# Side-chain replacements in a minibinder against a DUF6974 domain-containing protein

The target is a DUF6974 domain-containing protein from Alphaproteobacteria.

Target sequence: MKASCVNFTELRFTSDAAMRRYLADIETIWTPDIMKQMASLGLERKSITRIWNQPDQYKLGILWEYSSPEAFKDCQKLIAGQILPHAYKYEMVARSLRGVPIVDWRSDTSSFTMSNERMHGAEQSDYLAGEENPETPE

Starting binder sequence: SEFEKLLKGLTLKQAKRLYIQFIQFYIDFLEDDGGDDPELEAELKEKIREIKKAIKEKIKEENQ

Co-folded model of the target and the binder:
């Protein structure tokens, strides 16, 4: 397995014009200096995809591949400090999904790669935490 | 502070937008697996508080 942590961020824009403005500014938002810092912390790949199968919506998907969950967390600190304060400039809402790969397949291998440790740890963490959902902590 | 200076320069609409982005980031951060980061949590909470204060001040200014 190459990536040890994956984040997928959906950006939903208010208009096509807002989305195109974000793309036109991409190297001003994610400057070479910021990208170099994230790479040094463990970011291995970033890919921005135009979402094409939701008509009347203006969405980009950002795939982030990190060398570890720790790399992801280190990069989140940098994003919180250097990127997030400037998010007001773009008419969008960001939502993220992230986790660890537990099954991986690539075209240059003949079989799936599986991680029982990541799968077992995730199940054990949920069980041992004793938390149900937000309604329980009262 | 540099963040307070940034907030003073925002419109009410921009401040509300920033608030939503910080809240969403914070909610996702709270749900992350793999342990605590109390320094980042404190930073996010303080910035959210500052944005909320700025919004209240800007609403007051618009009603003047």
């Amino acid at each position: 397995m190459k990536a040890s942590c994956v984040n997928f961020t959906e950006l939903r824009f208010t208009s096509d014009a807002a989305m195109r403005r974000y793309l036109a500014d991409i190297e001003t938002i994610w400057t070479p200096d910021i990208m170099k810092q994230m790479a040094s912390l463990g970011l291995e790949r970033k890919s921005i995809t135009r979402i094409w199968n939701q008509p009347d919506q203006y969405k980009l998907g950002i795939l982030w591949e990190y060398s570890s969950p720790e790399a992801f967390k280190d990069c989140q600190k940098l994003i919180a400090g250097q990127i997030l304060p400037h998010a007001y400039k773009y008419e969008m809402v960001a939502r993220s999904l992230r986790g660890v790969p537990i099954v991986d397949w690539r075209s240059d291998t003949s079989s799936f790669t599986m991680s029982n440790e990541r799968m077992h740890g995730a199940e054990q963490s949920d069980y041992l935490a004793g938390e149900e959902n937000p309604e329980t902590p009262e | 502070s540099e963040f307070e200076k940034l907030l003073k320069g925002l419109t009410l609409k921009q401040a509300k937008r920033l608030y939503i982005q910080f809240i969403q980031f914070y909610i996702d951060f709270l749900e992350d697996d793999g342990g605590d980061d109390p320094e980042l949590e404190a930073e996010l909470k303080e910035k959210i508080r500052e944005i909320k204060k700025a919004i209240k001040e800007k609403i007051k200014e618009e009603n003047q």

All structures and binding outcomes here are computed predictions, and none has been measured.

1. Of the two, the parent (for now, the starting design) and the R17L variant, neither is the better predicted binder. R17, in the binder's second helix, lies against target Y88 and E91 and hydrogen-bonds to the Y88 backbone. Leucine keeps only the E91 contact, while binder K13 gains a salt bridge to E91. The arginine seems dispensable, perhaps because K13 compensates. The parent stays.

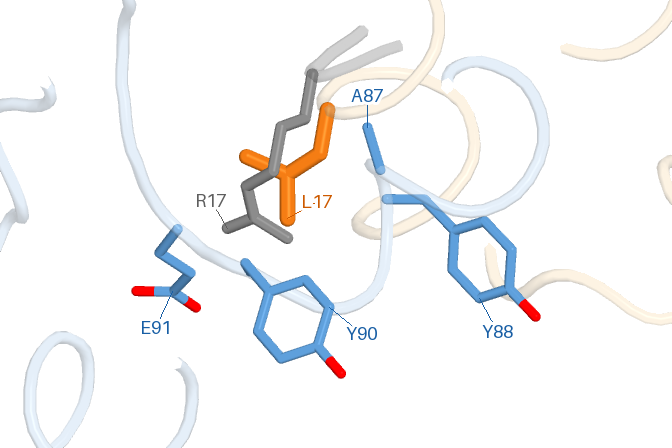
R17L beside target Y88 and E91, with the old side chain in gray, the new one in orange and target residues in blue. These views use one predicted model apiece and draw its polar contacts as dashes; the text counts only contacts that most of the models share.

2. Introduce L44I and what you get is a decline in predicted binding. L44, in the binder's third helix, just grazes target A80, and isoleucine has no stable contact with the target. Branching closer to the backbone may cost some reach or disturb the binder's own packing. The replacement is dropped.

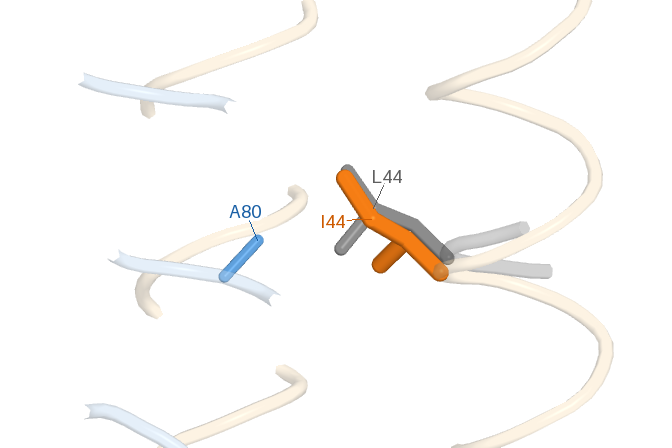
L44I shown with target A80.

3. R17I/Q21H is worth a look, because it is predicted to improve binding. In helix 2, I17 keeps contact with target Y88 and E91 without arginine's hydrogen bond. Binder Q21 touches target A87 and hydrogen-bonds to the M92 backbone, whereas H21 rests against both and bonds to the backbones of A87 and Y90. A rigid polar ring plausibly suits this stretch, where the target runs from helix through loop to strand, though neither replacement is tested alone. This variant becomes the parent.

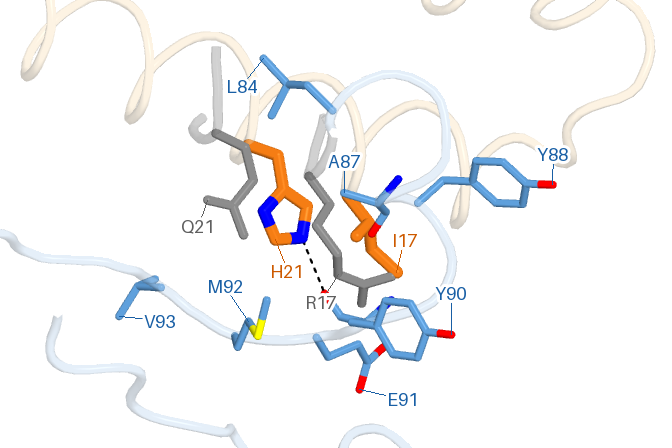
R17I/Q21H with target A87, Y88, Y90, E91 and M92.

4. Once F22G/Q24G is made, the modelled interaction is severely undermined. In helix 2, F22 covers target L84 and P85, while Q24 meets target V93 and hydrogen-bonds to the A94 backbone. The glycines give up nearly all of this, and the binder shifts position. Glycine also tends to destabilize helices, so both lost contact and a looser helix may contribute. The parent is kept.

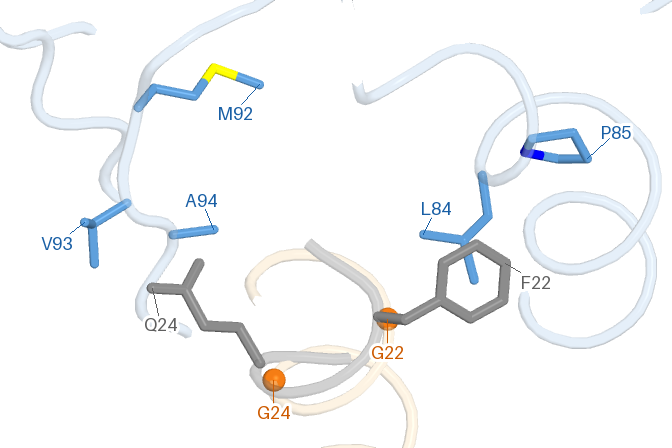
F22G/Q24G with target L84, P85, V93 and A94.

5. Against the target, the L10A variant is predicted to perform worse than the parent. L10 sits in the loop between the binder's first two helices and leans on target Y88. Alanine loses that contact with nothing gained elsewhere, suggesting that the position needs enough nonpolar bulk to reach the ring. L10 stays.

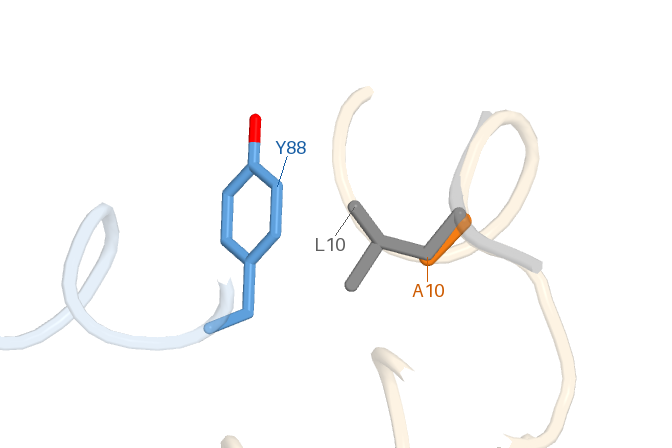
L10A next to target Y88.

6. Between the parent and the L10V/D28E variant, the predictions favor neither. V10 still reaches target Y88. In helix 2, the longer E28 keeps the salt bridge to target R98 and adds hydrogen bonds involving the backbone at target S96 and R98. However, the binder shifts, and its H21 trades the bonds to target A87 and Y90 for one to M92. Gains and losses may cancel, and the parent is unchanged.

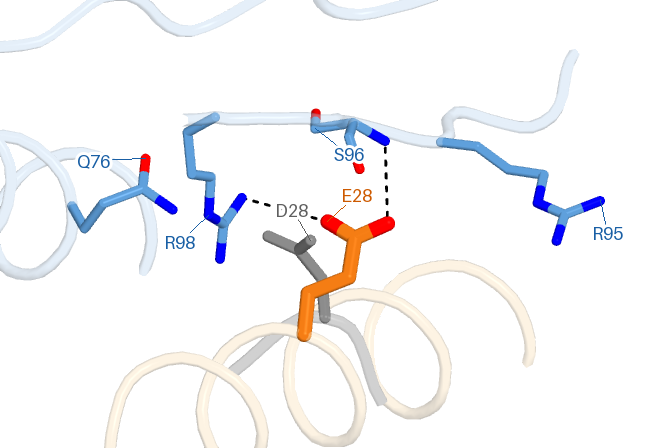
D28E with target Q76, S96 and R98.

7. Introduce H21L/F22Y and you get essentially no shift in predicted binding. L21 still touches target A87, but its side chain cannot make histidine's hydrogen bonds. Y22 keeps an aromatic ring on target L84 and P85, and binder E31 gains a salt bridge to target R98. A level result for a pair can hide opposing effects, so it doesn't show that each replacement is harmless. Neither is carried forward.

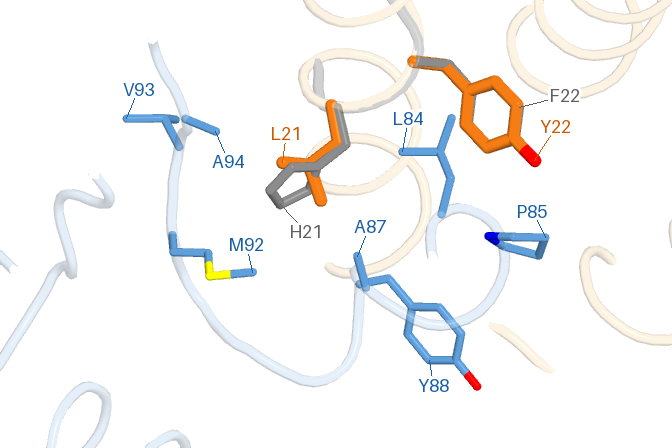
H21L/F22Y near target L84, P85, A87 and M92, with the old binder overlaid on the new pose.

8. L6W is worth a look, because it impairs computed binding. L6, in helix 1, sits against target P85 and Y88, and tryptophan touches the same residues. Those contacts don't explain the decline, although the much larger ring may fit awkwardly in a space that suits leucine. The parent keeps L6.

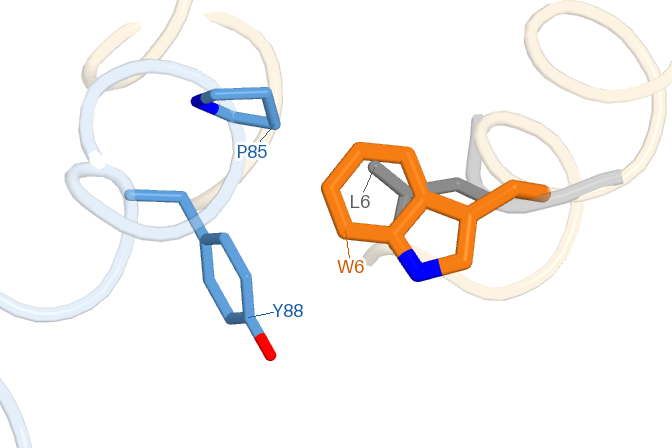
L6W by target P85 and Y88, with the old binder superimposed on the new pose.

9. Once Q14L/D28L is made, the predicted interaction is weakened. Both positions are in helix 2, and position 14 touches target Y88 either way. L28 lies against target S96 and R98 but cannot form aspartate's salt bridge to R98. Losing that charge pair is a plausible cause, though Q14L could share the blame. Both are discarded.

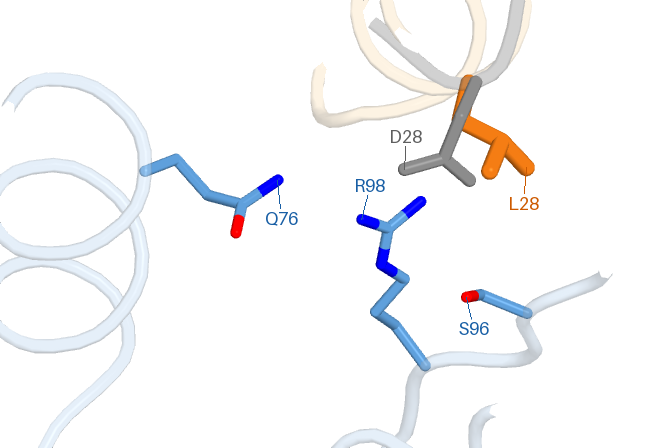
D28L with target Q76, S96 and R98.

10. The L10K variant is expected to perform worse against the target than the parent. Lysine still reaches target Y88, but it brings a charge to a nonpolar contact. Farther away, binder D36 and D37 lose their salt bridges to target K73 and K77. Taken with L10A, this suggests that both reach and hydrophobicity matter here, and the leucine stays.

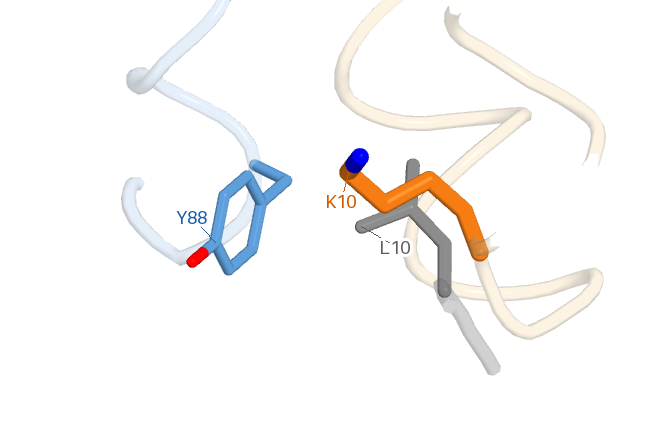
L10K next to target Y88.

11. Of the parent and the F25L variant, the better predicted binder is the parent, by a wide margin. F25, in helix 2, spans target Q76, I79, A80 and L84. Leucine holds on to only A80 and L84, and the binder moves on the target. The broad, flat ring apparently covers this helical surface in a way that a smaller aliphatic side chain cannot. F25 is retained.

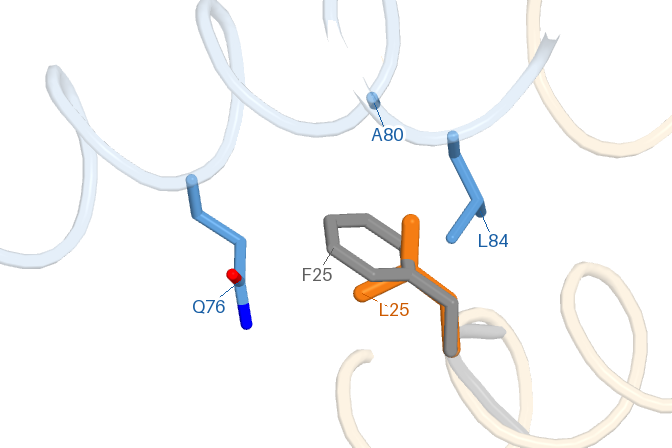
F25L with target Q76, A80 and L84, the old binder overlaid on the new pose.

12. Introduce Q14E/Y26F and predicted binding stays about where it is. In helix 2, glutamate touches target Y88 as the similarly shaped glutamine does, and neither ring at position 26 makes a lasting target contact. The added charge and the missing hydroxyl appear to be tolerated together. The parent carries on unchanged.

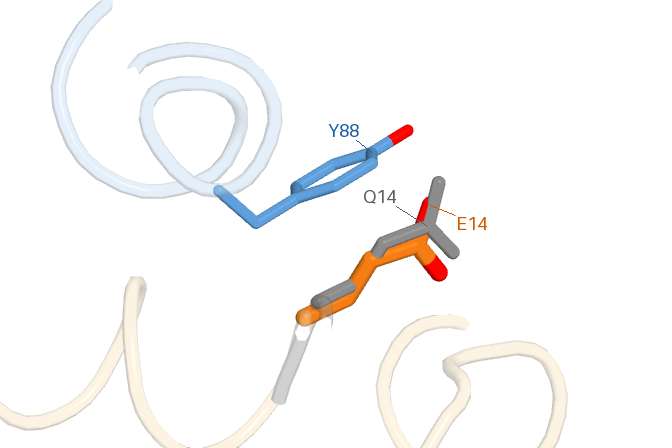
Q14E next to target Y88.

13. L10V/L40I deserves a look, because it sharply impairs predicted binding. V10 keeps its contact with target Y88. In helix 3, L40 only brushes target K77 and A80, while I40 settles against K77, so the contacts don't account for the loss. L10V is tolerated in variant 6, which casts suspicion on L40I, but D28E may mask a cost there. Neither replacement is kept.

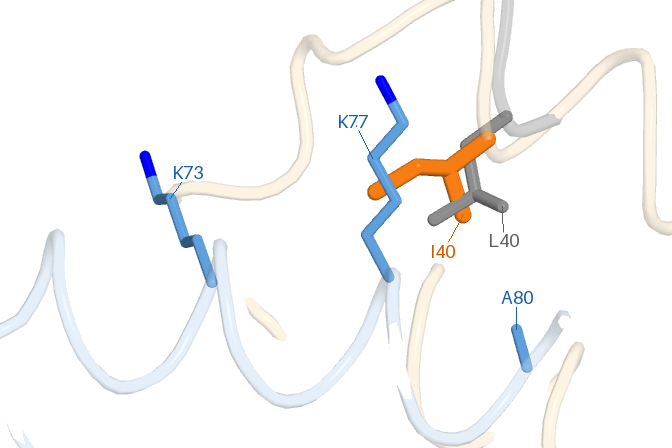
L40I with target K73, K77 and A80.

14. Once L44V is made, the computed interaction is undermined. Valine loses leucine's light contact with target A80 and L84, and binder D28 loses its salt bridge to target R98. As with L44I, a beta-branched residue does worse than leucine, perhaps because it supports helix 3 less well. The parent keeps L44.

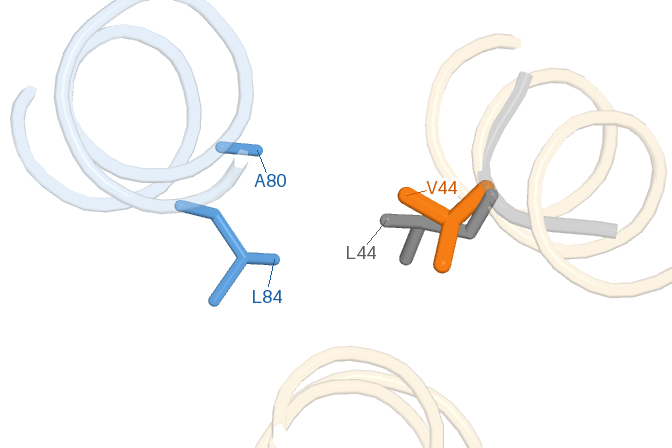
L44V with target A80 and L84.

15. Against the target, the F22Y variant is predicted to perform better than the parent. Tyrosine stays on target L84, loses the P85 contact and shows no new hydrogen bond to the target, so the contacts leave the gain unexplained. Its hydroxyl may simply suit a partly exposed site. The result also suggests that H21L cancels this benefit in variant 7. F22Y joins R17I/Q21H in the new parent.

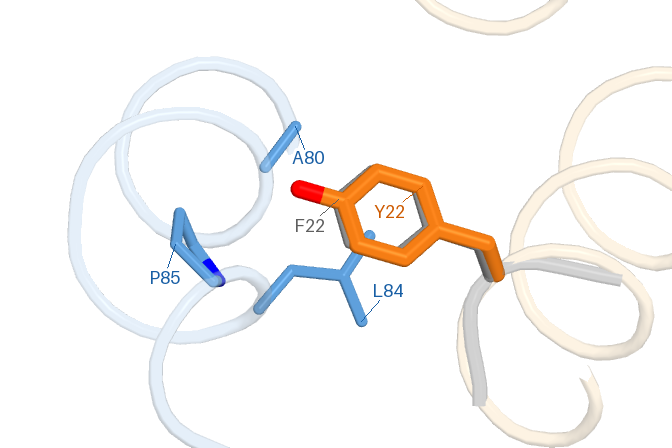
F22Y with target A80, L84 and P85.

16. Of the two, the parent and the H21V variant, the parent is by far the better predicted binder. Valine touches target L84 and A87 but gives up the M92 contact and the hydrogen bonds to the A87 and Y90 backbones. Leucine also lacks those bonds and seems to cost less in variant 7, so valine's shorter, beta-branched shape may add a penalty within the helix. H21 stays.

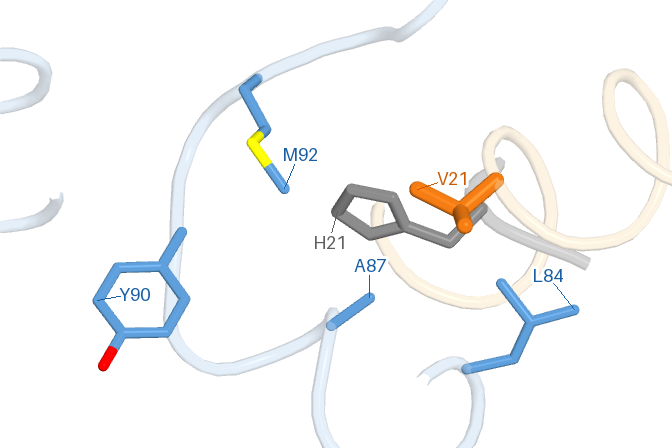
H21V with target L84, A87, Y90 and M92.

17. Introduce L6F/L18M and the result is weaker predicted binding. Both leucines, in helices 1 and 2 respectively, contact target P85 and Y88. M18 keeps these partners, while F6 loses P85. That echoes the poor showing of an aromatic ring in L6W, although the two replacements aren't separated here. Both are dropped.

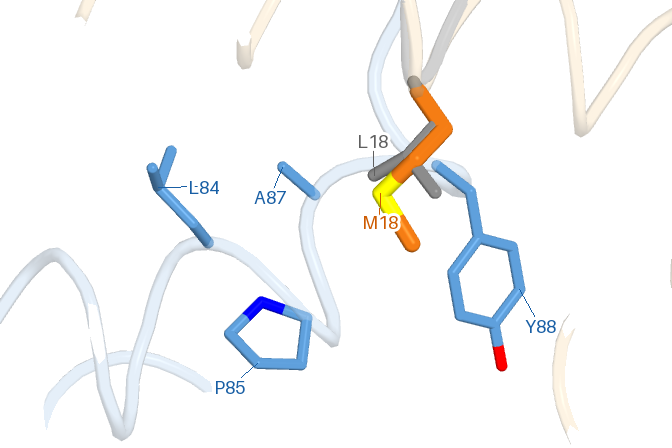
L18M with target P85 and Y88.

18. I20R is worth a look, because it hardly moves predicted binding. Isoleucine and arginine alike only skim target V93 from helix 2. Tolerance of such a large chemical change suggests a position at the rim of the interface, where a charge can stay in water. The parent is retained.

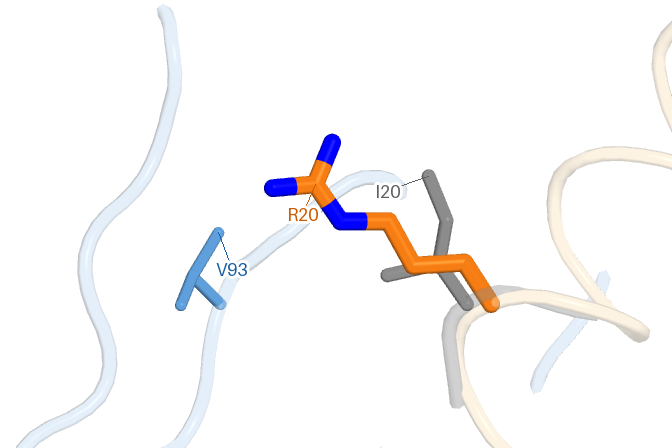
I20R next to target V93.

19. Once L18G is made, the modelled interaction is preserved at about the parent's level. L18 rests on target P85 and Y88, whereas glycine keeps only a faint contact with Y88. The contacts don't explain why this costs so little, but it suggests that a residue can sit in the interface without contributing much. The parent stands.

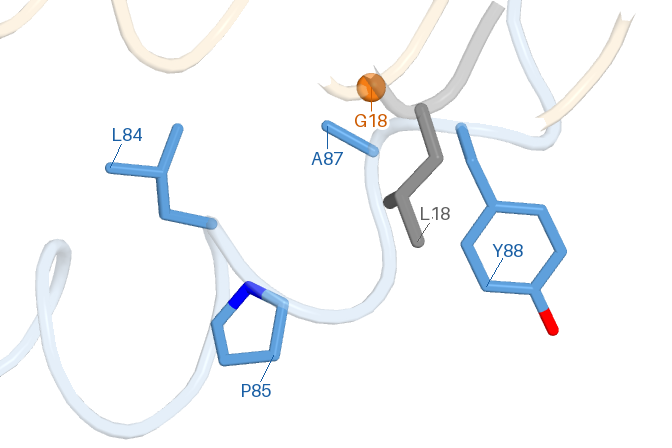
L18G with target L84, P85, A87 and Y88.

The best design overall is variant 15, which carries R17I/Q21H/F22Y. It is predicted to bind far better than the starting design, and its interface is modelled with confidence.

Final binder sequence: SEFEKLLKGLTLKQAKILYIHYIQFYIDFLEDDGGDDPELEAELKEKIREIKKAIKEKIKEENQ

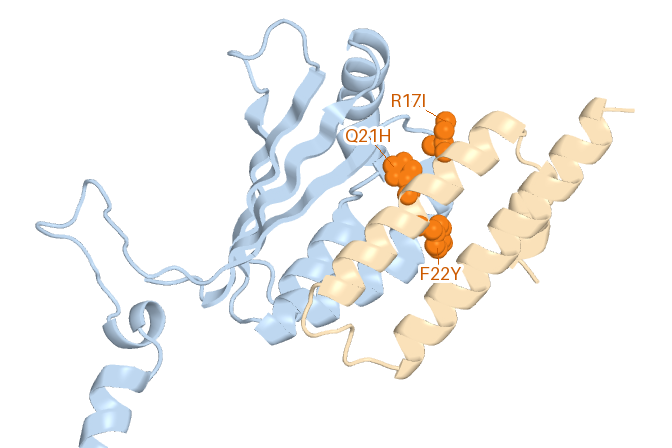
The final complex, with the target in pale blue, the binder in pale orange and side chains that differ from the start as orange spheres.

The predictions favor a binder that engages this target mainly through helix 2. They favor phenylalanine at 25, spread across target Q76, I79, A80 and L84, and histidine at 21, hydrogen-bonded to the target backbone at A87 and Y90. At 22, beside target L84, tyrosine is preferred to phenylalanine. Around target P85 and Y88, leucine is the safest choice at binder positions 6 and 10. An acidic residue at 28 appears to suit target R98, and binder D32, D33 and D37 pair with target R98, K73 and K77 respectively, though those three are never varied. Binder positions 14, 17, 18, 20 and 26 look more forgiving.

The same predictions argue against leucine at 25, aliphatic residues at 21, aromatic rings at 6, alanine or lysine at 10, and glycines at 22 and 24 together. They also disfavor beta-branched replacements for L44, and possibly L40, even though these helix 3 leucines have little contact with the target.